# Reading a nanobody interface with a Nannocystis DUF4398 protein

Let's begin with a leucine. It sits on a helix of our target, a DUF4398 domain-containing protein from Nannocystis, and our starting nanobody meets it with framework and binding loops alike. Every structure and effect we discuss is a computer prediction, assessed where the two proteins meet, and none is measured.

Here is the target: MPRLSLGLWLVLVFACGESPREVYTQGMKAEGEAERGPCKLVFDPQIGQNVISGDQIQSCLKGQEEALALYDKASALGLKDLDFERTRERARERAKRLQGMLTTLRELEQPEYPGGKAP

And here is the starting nanobody: EVQLVESGGGLVQPGRSLTLSCAASGFTVSNYAMGWYRQAPGKQRELVAAILGFVLDYADSVKGRFTISRDNAKNSIYLQMNSLRPEDTALYYCALGVKVIRGGRLESEHYWGQGTQVTVSS

Predicted structure:
């Protein structure tokens, strides 16, 4: 058991007291909570599919980023198995895609490029 | 060649409803960011509503009153405008946003139609 000065190493021991697999499980739980909560789509009958608004998407992205932080922590603690790496990469791609979609929509608000094509 | 043709504008009384249509050609509407802008005389053009895939976004001034929708079979988007007010008076444009590579950089470009006039007046 590593011995520390009480203030500093107690913080590190508590942070390192969780196994990499426990941190991964926490990440999966956080991701699932985001998917069932702020990331939940709502059916729009005029579009005929499930959708999410820009305001709601901010809360969804926050939940996805919390899960990714836990996956990144698990990786930093040494977790390397193939299923974990696939889960982490899929989660990263989902969050990046959703952020990219929101960014693309909001760039419509301010067409900053001087050569924008108007009719 | 990209074409966007707006229709459905008109003169209506406050509190009434109007549906704008945008027929697109030269691209598939479901693959791109599309939206509705409006510009009142002497004002800057503002985004009213936008759609990309399953993501919708609205200007605060129209939330709860306006609804964007898409019909992939007709390659069209729509704007349902309810509870219209005089401040909604504007020329409304259908818009397409695309990403292009210009000088090695990924940049956004916008295409607009000619617009359809909406006038809300007593």
């Amino acid at each position: 058991m590593p011995r520390l000065s009480l203030g500093l190493w107690l913080v590190l021991v508590f942070a390192c007291g969780e196994s990499p697999r426990e941190v991964y499980t926490q990440g999966m739980k956080a991701e699932g909570e985001a998917e069932r909560g702020p990331c939940k789509l709502v059916f729009d009958p005029q579009i005929g599919q499930n959708v999410i608004s820009g305001d709601q998407i901010q809360s969804c992205l926050k939940g996805q980023e919390e899960a990714l932080a836990l996956y990144d922590k698990a990786s930093a603690l040494g977790l390397k198995d193939l299923d974990f790496e696939r889960t982490r990469e899929r989660a990263r791609e989902r969050a990046k895609r959703l952020q990219g979609m929101l960014t693309t929509l909001r760039e419509l608000e301010q067409p900053e490029y001087p050569g924008g094509k108007a009719p | 060649e990209v074409q966007l043709v707006e229709s459905g504008g008109g003169l209506v009384q406050p509190g009434r409803s109007l549906t704008l249509s945008c027929a697109a050609s030269g691209f598939t509407v479901s693959n791109y960011a599309m939206g509705w802008y409006r510009q009142a005389p002497g004002k800057q053009r503002e985004l009213v509503a936008a759609i990309l895939g399953f993501v919708l976004d609205y200007a605060d001034s129209v939330k709860g009153r306006f609804t964007i929708s898409r019909d992939n079979a007709k390659n069209s988007i729509y704007l349902q405008m309810n509870s219209l007010r005089p401040e909604d008076t504007a020329l409304y444009y259908c818009a397409l946003g695309v990403k292009v590579i210009r000088g090695g950089r990924l940049e956004s470009e916008h295409y607009w139609g000619q617009g359809t006039q909406v006038t809300v007046s007593s």

We number each chain sequentially, without an antibody scheme, which makes our leucine target L108. Nearby, the nanobody's CDR2 loop lies against target M101, T104 and L105, and makes backbone hydrogen bonds to target I52 and G54. In each round we modify the best design so far, called the parent, and compare the result with it.

## Round 1: V55->W

We first replace V55 in CDR2 with tryptophan, and predicted affinity decreases. The valine nestles among target I57, M101 and L105, all hydrophobic helix residues. With tryptophan, the nanobody cannot be placed reliably, so we have no new contacts to inspect. The indole may simply need more room than this patch offers. We keep valine.

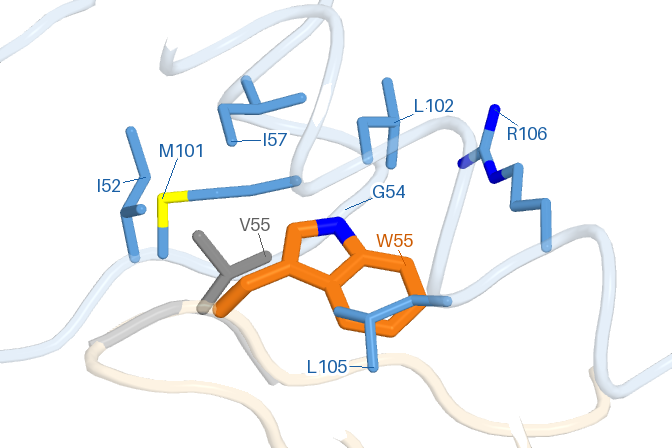
V55->W laid onto the parent's pose near target I57, M101 and L105, with the old side chain gray, the new one orange and target residues blue. Only one of the repeated predictions is pictured each time, with dashes for its possible hydrogen bonds; the discussion ignores those that don't recur across predictions.

## Round 2: F54->V and H110->F

Next we pair F54->V in CDR2 with H110->F in CDR3, and predicted affinity increases. Binder V54 retains the contact with target L41 and the backbone bond to I52, but gives up packing against I52, L98 and M101. Binder V55 also loses target M101.

Meanwhile, where the histidine touches target L108 and P111, the new phenylalanine touches E107, L108 and Y113. A less polar ring plausibly suits that surface, although we cannot divide the credit between the substitutions. Both go into the new parent.

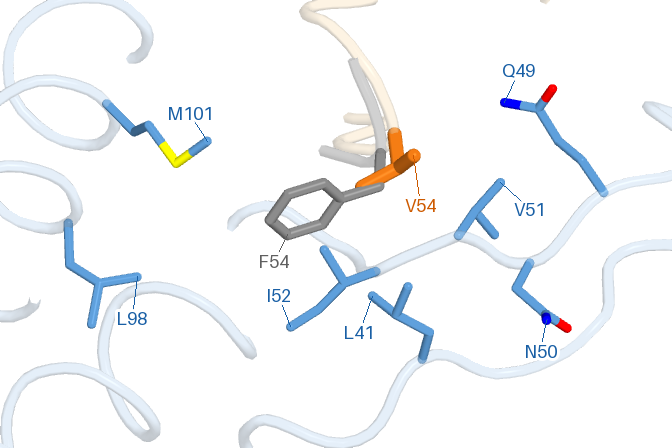
F54->V beside target L41, I52, L98 and M101.

## Round 3: K99->M

With K99->M in CDR3, predicted affinity decreases. The lysine forms a salt bridge with target E107, whereas methionine only grazes target T104 and E107. Methionine offers much of lysine's length without its charge, so the lost ion pair is the likely cause. Lysine stays.

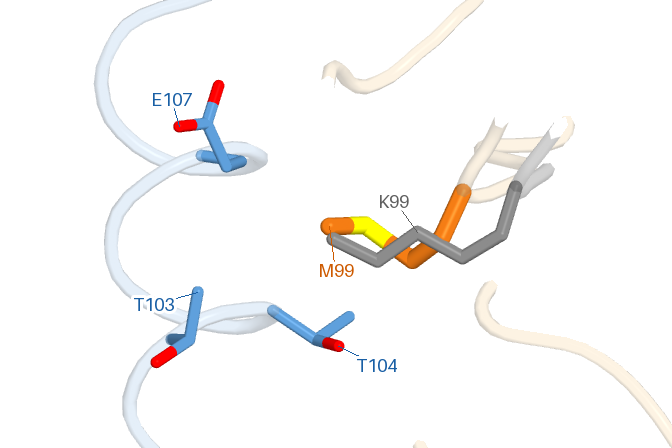
K99->M near target T103, T104 and E107.

## Round 4: L56->F

Now we put phenylalanine in place of L56 in CDR2. Predicted affinity decreases sharply. Notice that the leucine has a double role: its side chain rests against target I47 and V51, while its backbone hydrogen-bonds to target I52 and G54. The variant yields no trustworthy binding arrangement. Perhaps the larger ring disturbs this close fit, but that is an inference. We retain the parent.

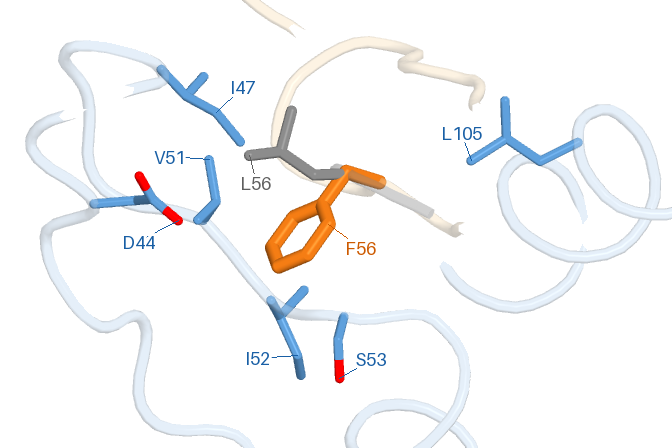
L56->F among target D44, I47, V51 and I52.

## Round 5: E109->Q

Changing the nanobody's E109 to glutamine leaves predicted affinity about the same. Neither version of this CDR3 residue makes a lasting contact with the target, so removing the negative charge apparently has little to act on. The substitution is not carried forward.

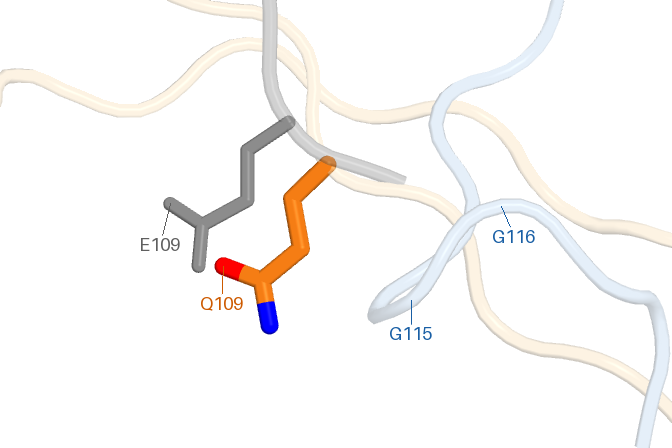
Binder E109->Q with target G115 and G116.

## Round 6: D57->T

Back in CDR2, we try D57->T, and predicted affinity increases. In the parent, the aspartate sits close to target D55 and E109, putting negative charge beside negative charge. Threonine is neutral and makes contact with target L105. Relief from repulsion and the added packing could both contribute. This variant becomes the parent.

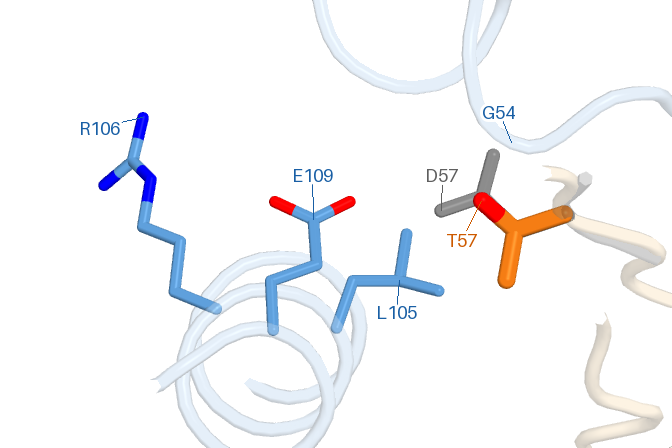
D57->T near target G54, L105, R106 and E109.

## Round 7: L52->D

When L52 in CDR2 becomes aspartate, predicted affinity is essentially unchanged. Both side chains touch target T104, and the contacts around them rearrange. Binder A50 picks up target L108 as binder L47 loses it. Binder V54 and V55 gain target M101, while V55 lets go of target L105. These exchanges may offset the usual cost of placing a charge beside a hydrophobic surface. We stay with leucine.

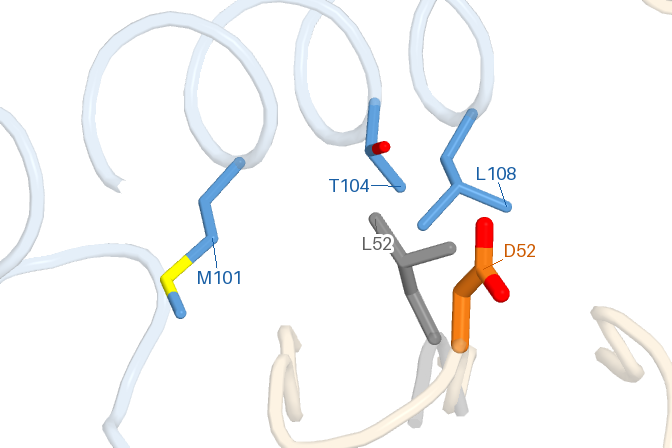
L52->D facing target M101, T104 and L108.

## Round 8: G97->L

We turn to G97->L in CDR3, and predicted affinity increases. Glycine has no side chain and makes no persistent contact here. Leucine reaches target L108, the residue we began with, and binder F110 gains contacts with target P111 and E112. A reasonable reading is that the new side chain fills space beside L108 and helps seat the aromatic ring. We carry L97 forward.

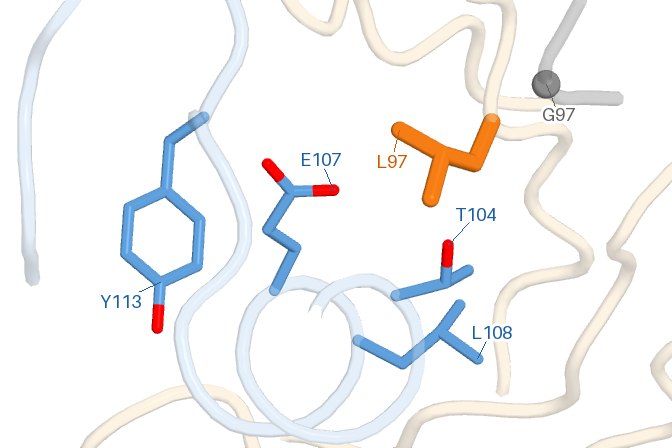
G97->L with target T104, E107, L108 and Y113.

## Round 9: L56->H

Histidine takes the place of binder L56, and predicted affinity holds about level. The backbone bonds to target I52 and G54 survive, as does the contact with V51. Target I47 loses touch with both this position and binder I51.

In the framework, binder T67 gains a hydrogen bond to target Q46, binder S69 loses its contact there, and binder D60 comes near the similarly charged target D55. The gains and losses seem to balance, and the parent keeps leucine.

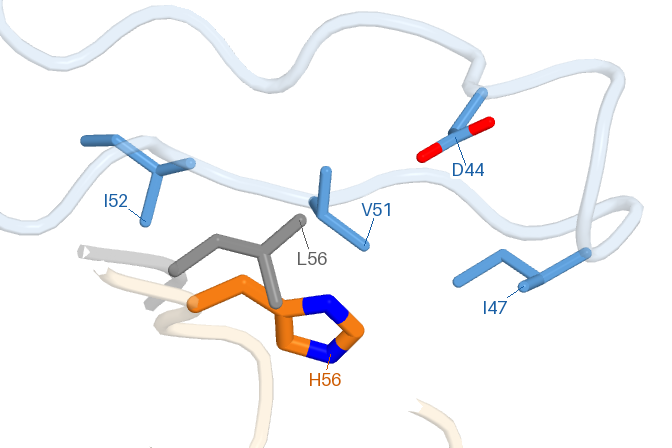
L56->H beside target D44, I47, V51 and I52.

## Round 10: G53->V and F110->L

Together, G53->V in CDR2 and F110->L in CDR3 decrease predicted affinity. Binder position 53 goes from brushing target Q49 to making a backbone hydrogen bond with it. Binder position 110 leaves target L108, P111 and E112, instead touching Y113 and pairing its backbone with K117.

Elsewhere, binder V2 reaches target P119, and binder L52 trades target M101 for L105 and L108. Framework Y37 and L47 lose target P111 and E109, respectively. New hydrogen bonds evidently do not guarantee a gain. Losing the ring may matter, but neither substitution is tested alone, and we drop both.

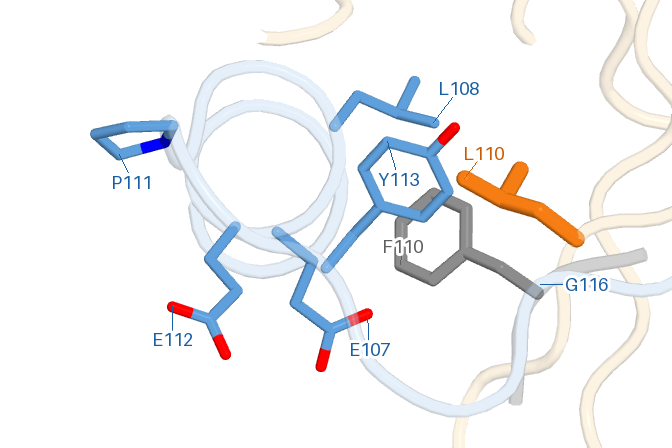
F110->L near target L108, P111, E112 and Y113.

## Round 11: L56->M

Here we substitute methionine for binder L56, and we see a large decrease in predicted affinity. Yet methionine touches the same target I47 and V51 and preserves the backbone bonds to I52 and G54. The contacts do not explain this result. Since histidine is tolerated here, hydrophobicity alone is a poor guide to the position. The parent stands.

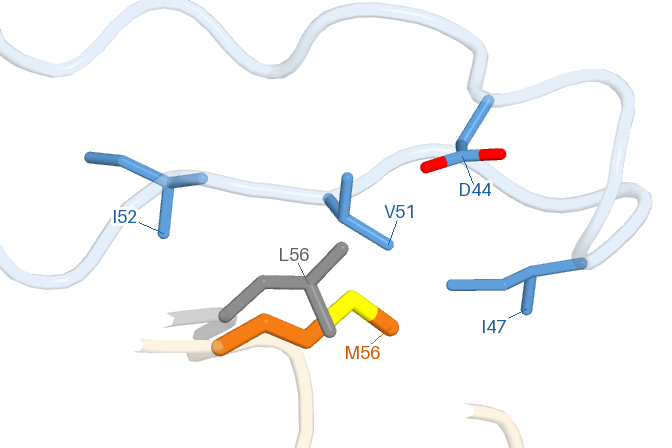
L56->M with target D44, I47, V51 and I52.

## Round 12: N31->D and F110->Y

Combining N31->D in CDR1 with F110->Y in CDR3 makes little difference to predicted affinity. Binder position 31 has no consistent target partner in either form. The tyrosine keeps target P111 and adds a hydrogen bond to the backbone of E107, but lacks phenylalanine's contacts with L108 and E112. Binder W112 also loses target P111. This looks like an even exchange of packing for a polar bond, and we adopt neither substitution.

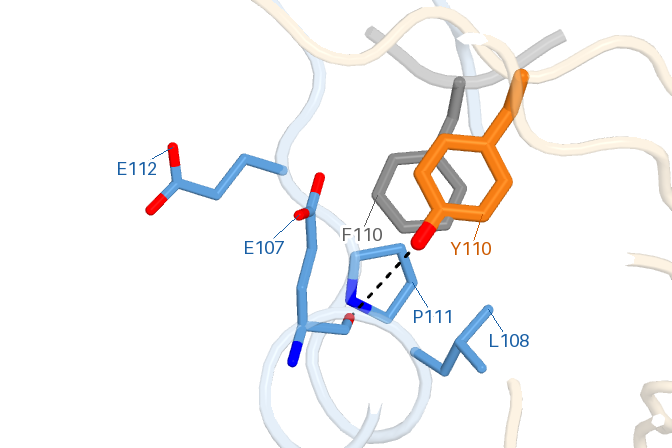
F110->Y beside target E107, L108, P111 and E112.

## Round 13: T57->I

After T57->I in CDR2, predicted affinity remains about where it is. Threonine touches target L105, and isoleucine extends that contact to G54 and L108, while binder F110 loses target E112. Because a polar and a nonpolar neutral residue fare alike, the earlier gain here may owe more to removing aspartate's charge than to packing. Threonine remains.

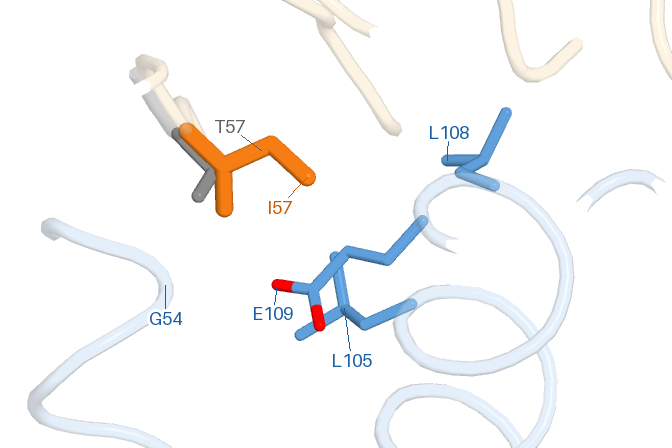
T57->I against target G54, L105, L108 and E109.

## Round 14: F110->Y

Now we take F110->Y by itself, and predicted affinity shows no appreciable change. Again the ring holds target P111 and exchanges L108 and E112 for a hydrogen bond to E107's backbone. This suggests that N31->D masks no substantial effect in the earlier pair. Either ring appears acceptable, and we continue with phenylalanine.

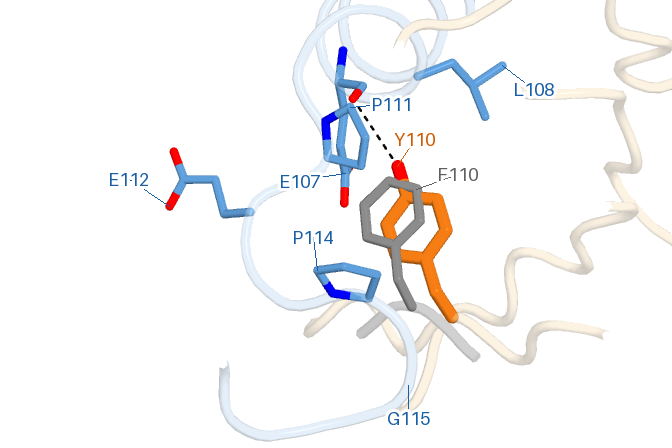
F110->Y among target E107, L108, P111, E112 and P114.

## Round 15: L52->G and L56->E

We make L52->G and L56->E together in CDR2, and predicted affinity decreases steeply. In the parent, L52 covers target M101 and T104, and L56 lies against target I47 and V51. The variant has no dependable modelled position on the target. Removing one hydrophobic side chain while charging another could undermine the loop's fit, though we cannot say which matters more. Both leucines stay.

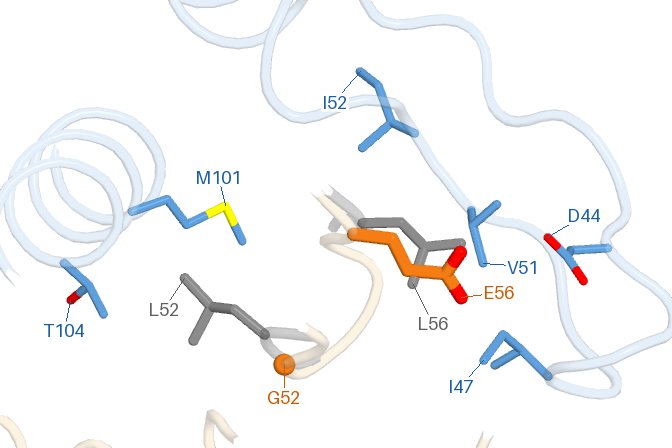
L52->G and L56->E laid onto the parent's pose, with target I47, V51, M101 and T104.

## Round 16: V54->Y and V55->E

With V54->Y and V55->E in CDR2, predicted affinity decreases greatly. The parent's V54 bonds through its backbone to target I52, while its V55 sits among target I52, I57 and L105. How the variant would dock is uncertain. Burying glutamate in that hydrophobic patch is probably costly, but the bulky tyrosine may contribute too. We keep the parent.

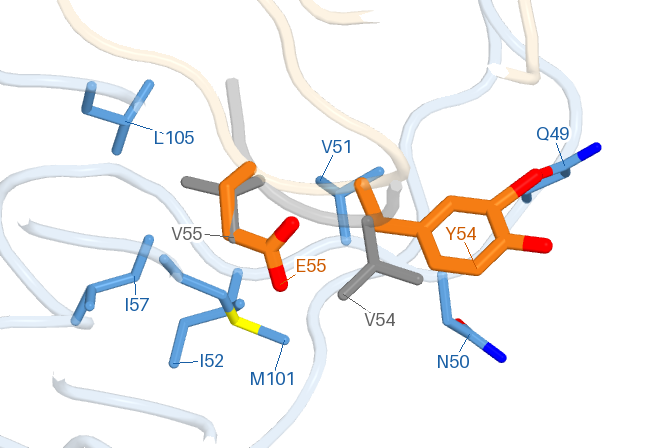
V54->Y and V55->E near target I52, I57, M101 and L105.

## What this target wants from a binder

The best design in our series carries F54->V, D57->T, G97->L and H110->F. Its predicted affinity is far higher than the starting design's, and its interface is modelled with moderate confidence.

Here is its sequence: EVQLVESGGGLVQPGRSLTLSCAASGFTVSNYAMGWYRQAPGKQRELVAAILGVVLTYADSVKGRFTISRDNAKNSIYLQMNSLRPEDTALYYCALLVKVIRGGRLESEFYWGQGTQVTVSS

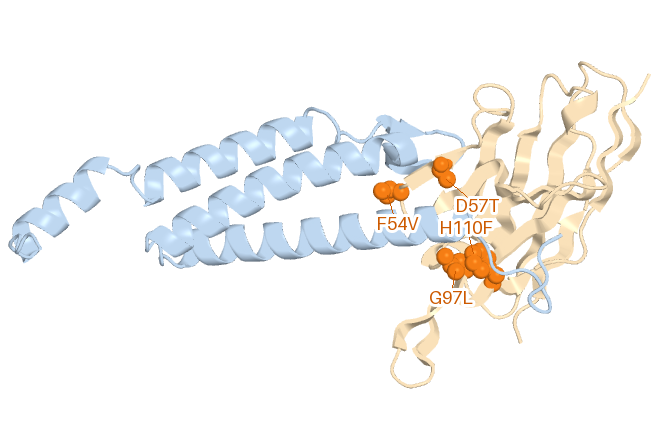
The whole final complex, with the target pale blue, the binder pale orange and side chains that differ from the start as orange spheres.

So what should we take away? The predictions favor a hydrophobic surround for target L108, supplied by binder L47, L97 and F110, with binder Y37 bonding to its backbone. Tyrosine serves about as well as phenylalanine at binder position 110. They also favor a positive charge at binder position 99, opposite target E107, and a neutral side chain at binder position 57, near acidic target D55 and E109.

Along CDR2, the predictions favor backbone pairing with target I52 and G54, supported by a compact valine at binder position 55 and leucine at 56. Histidine is tolerated at 56, as is aspartate at binder position 52, without a gain.

On the nanobody, the predictions argue against tryptophan at 55, phenylalanine or methionine at 56, aspartate at 57 and methionine at 99. Glutamate at 55 or 56 and leucine at 110 also look unfavorable, though we see each only alongside another substitution.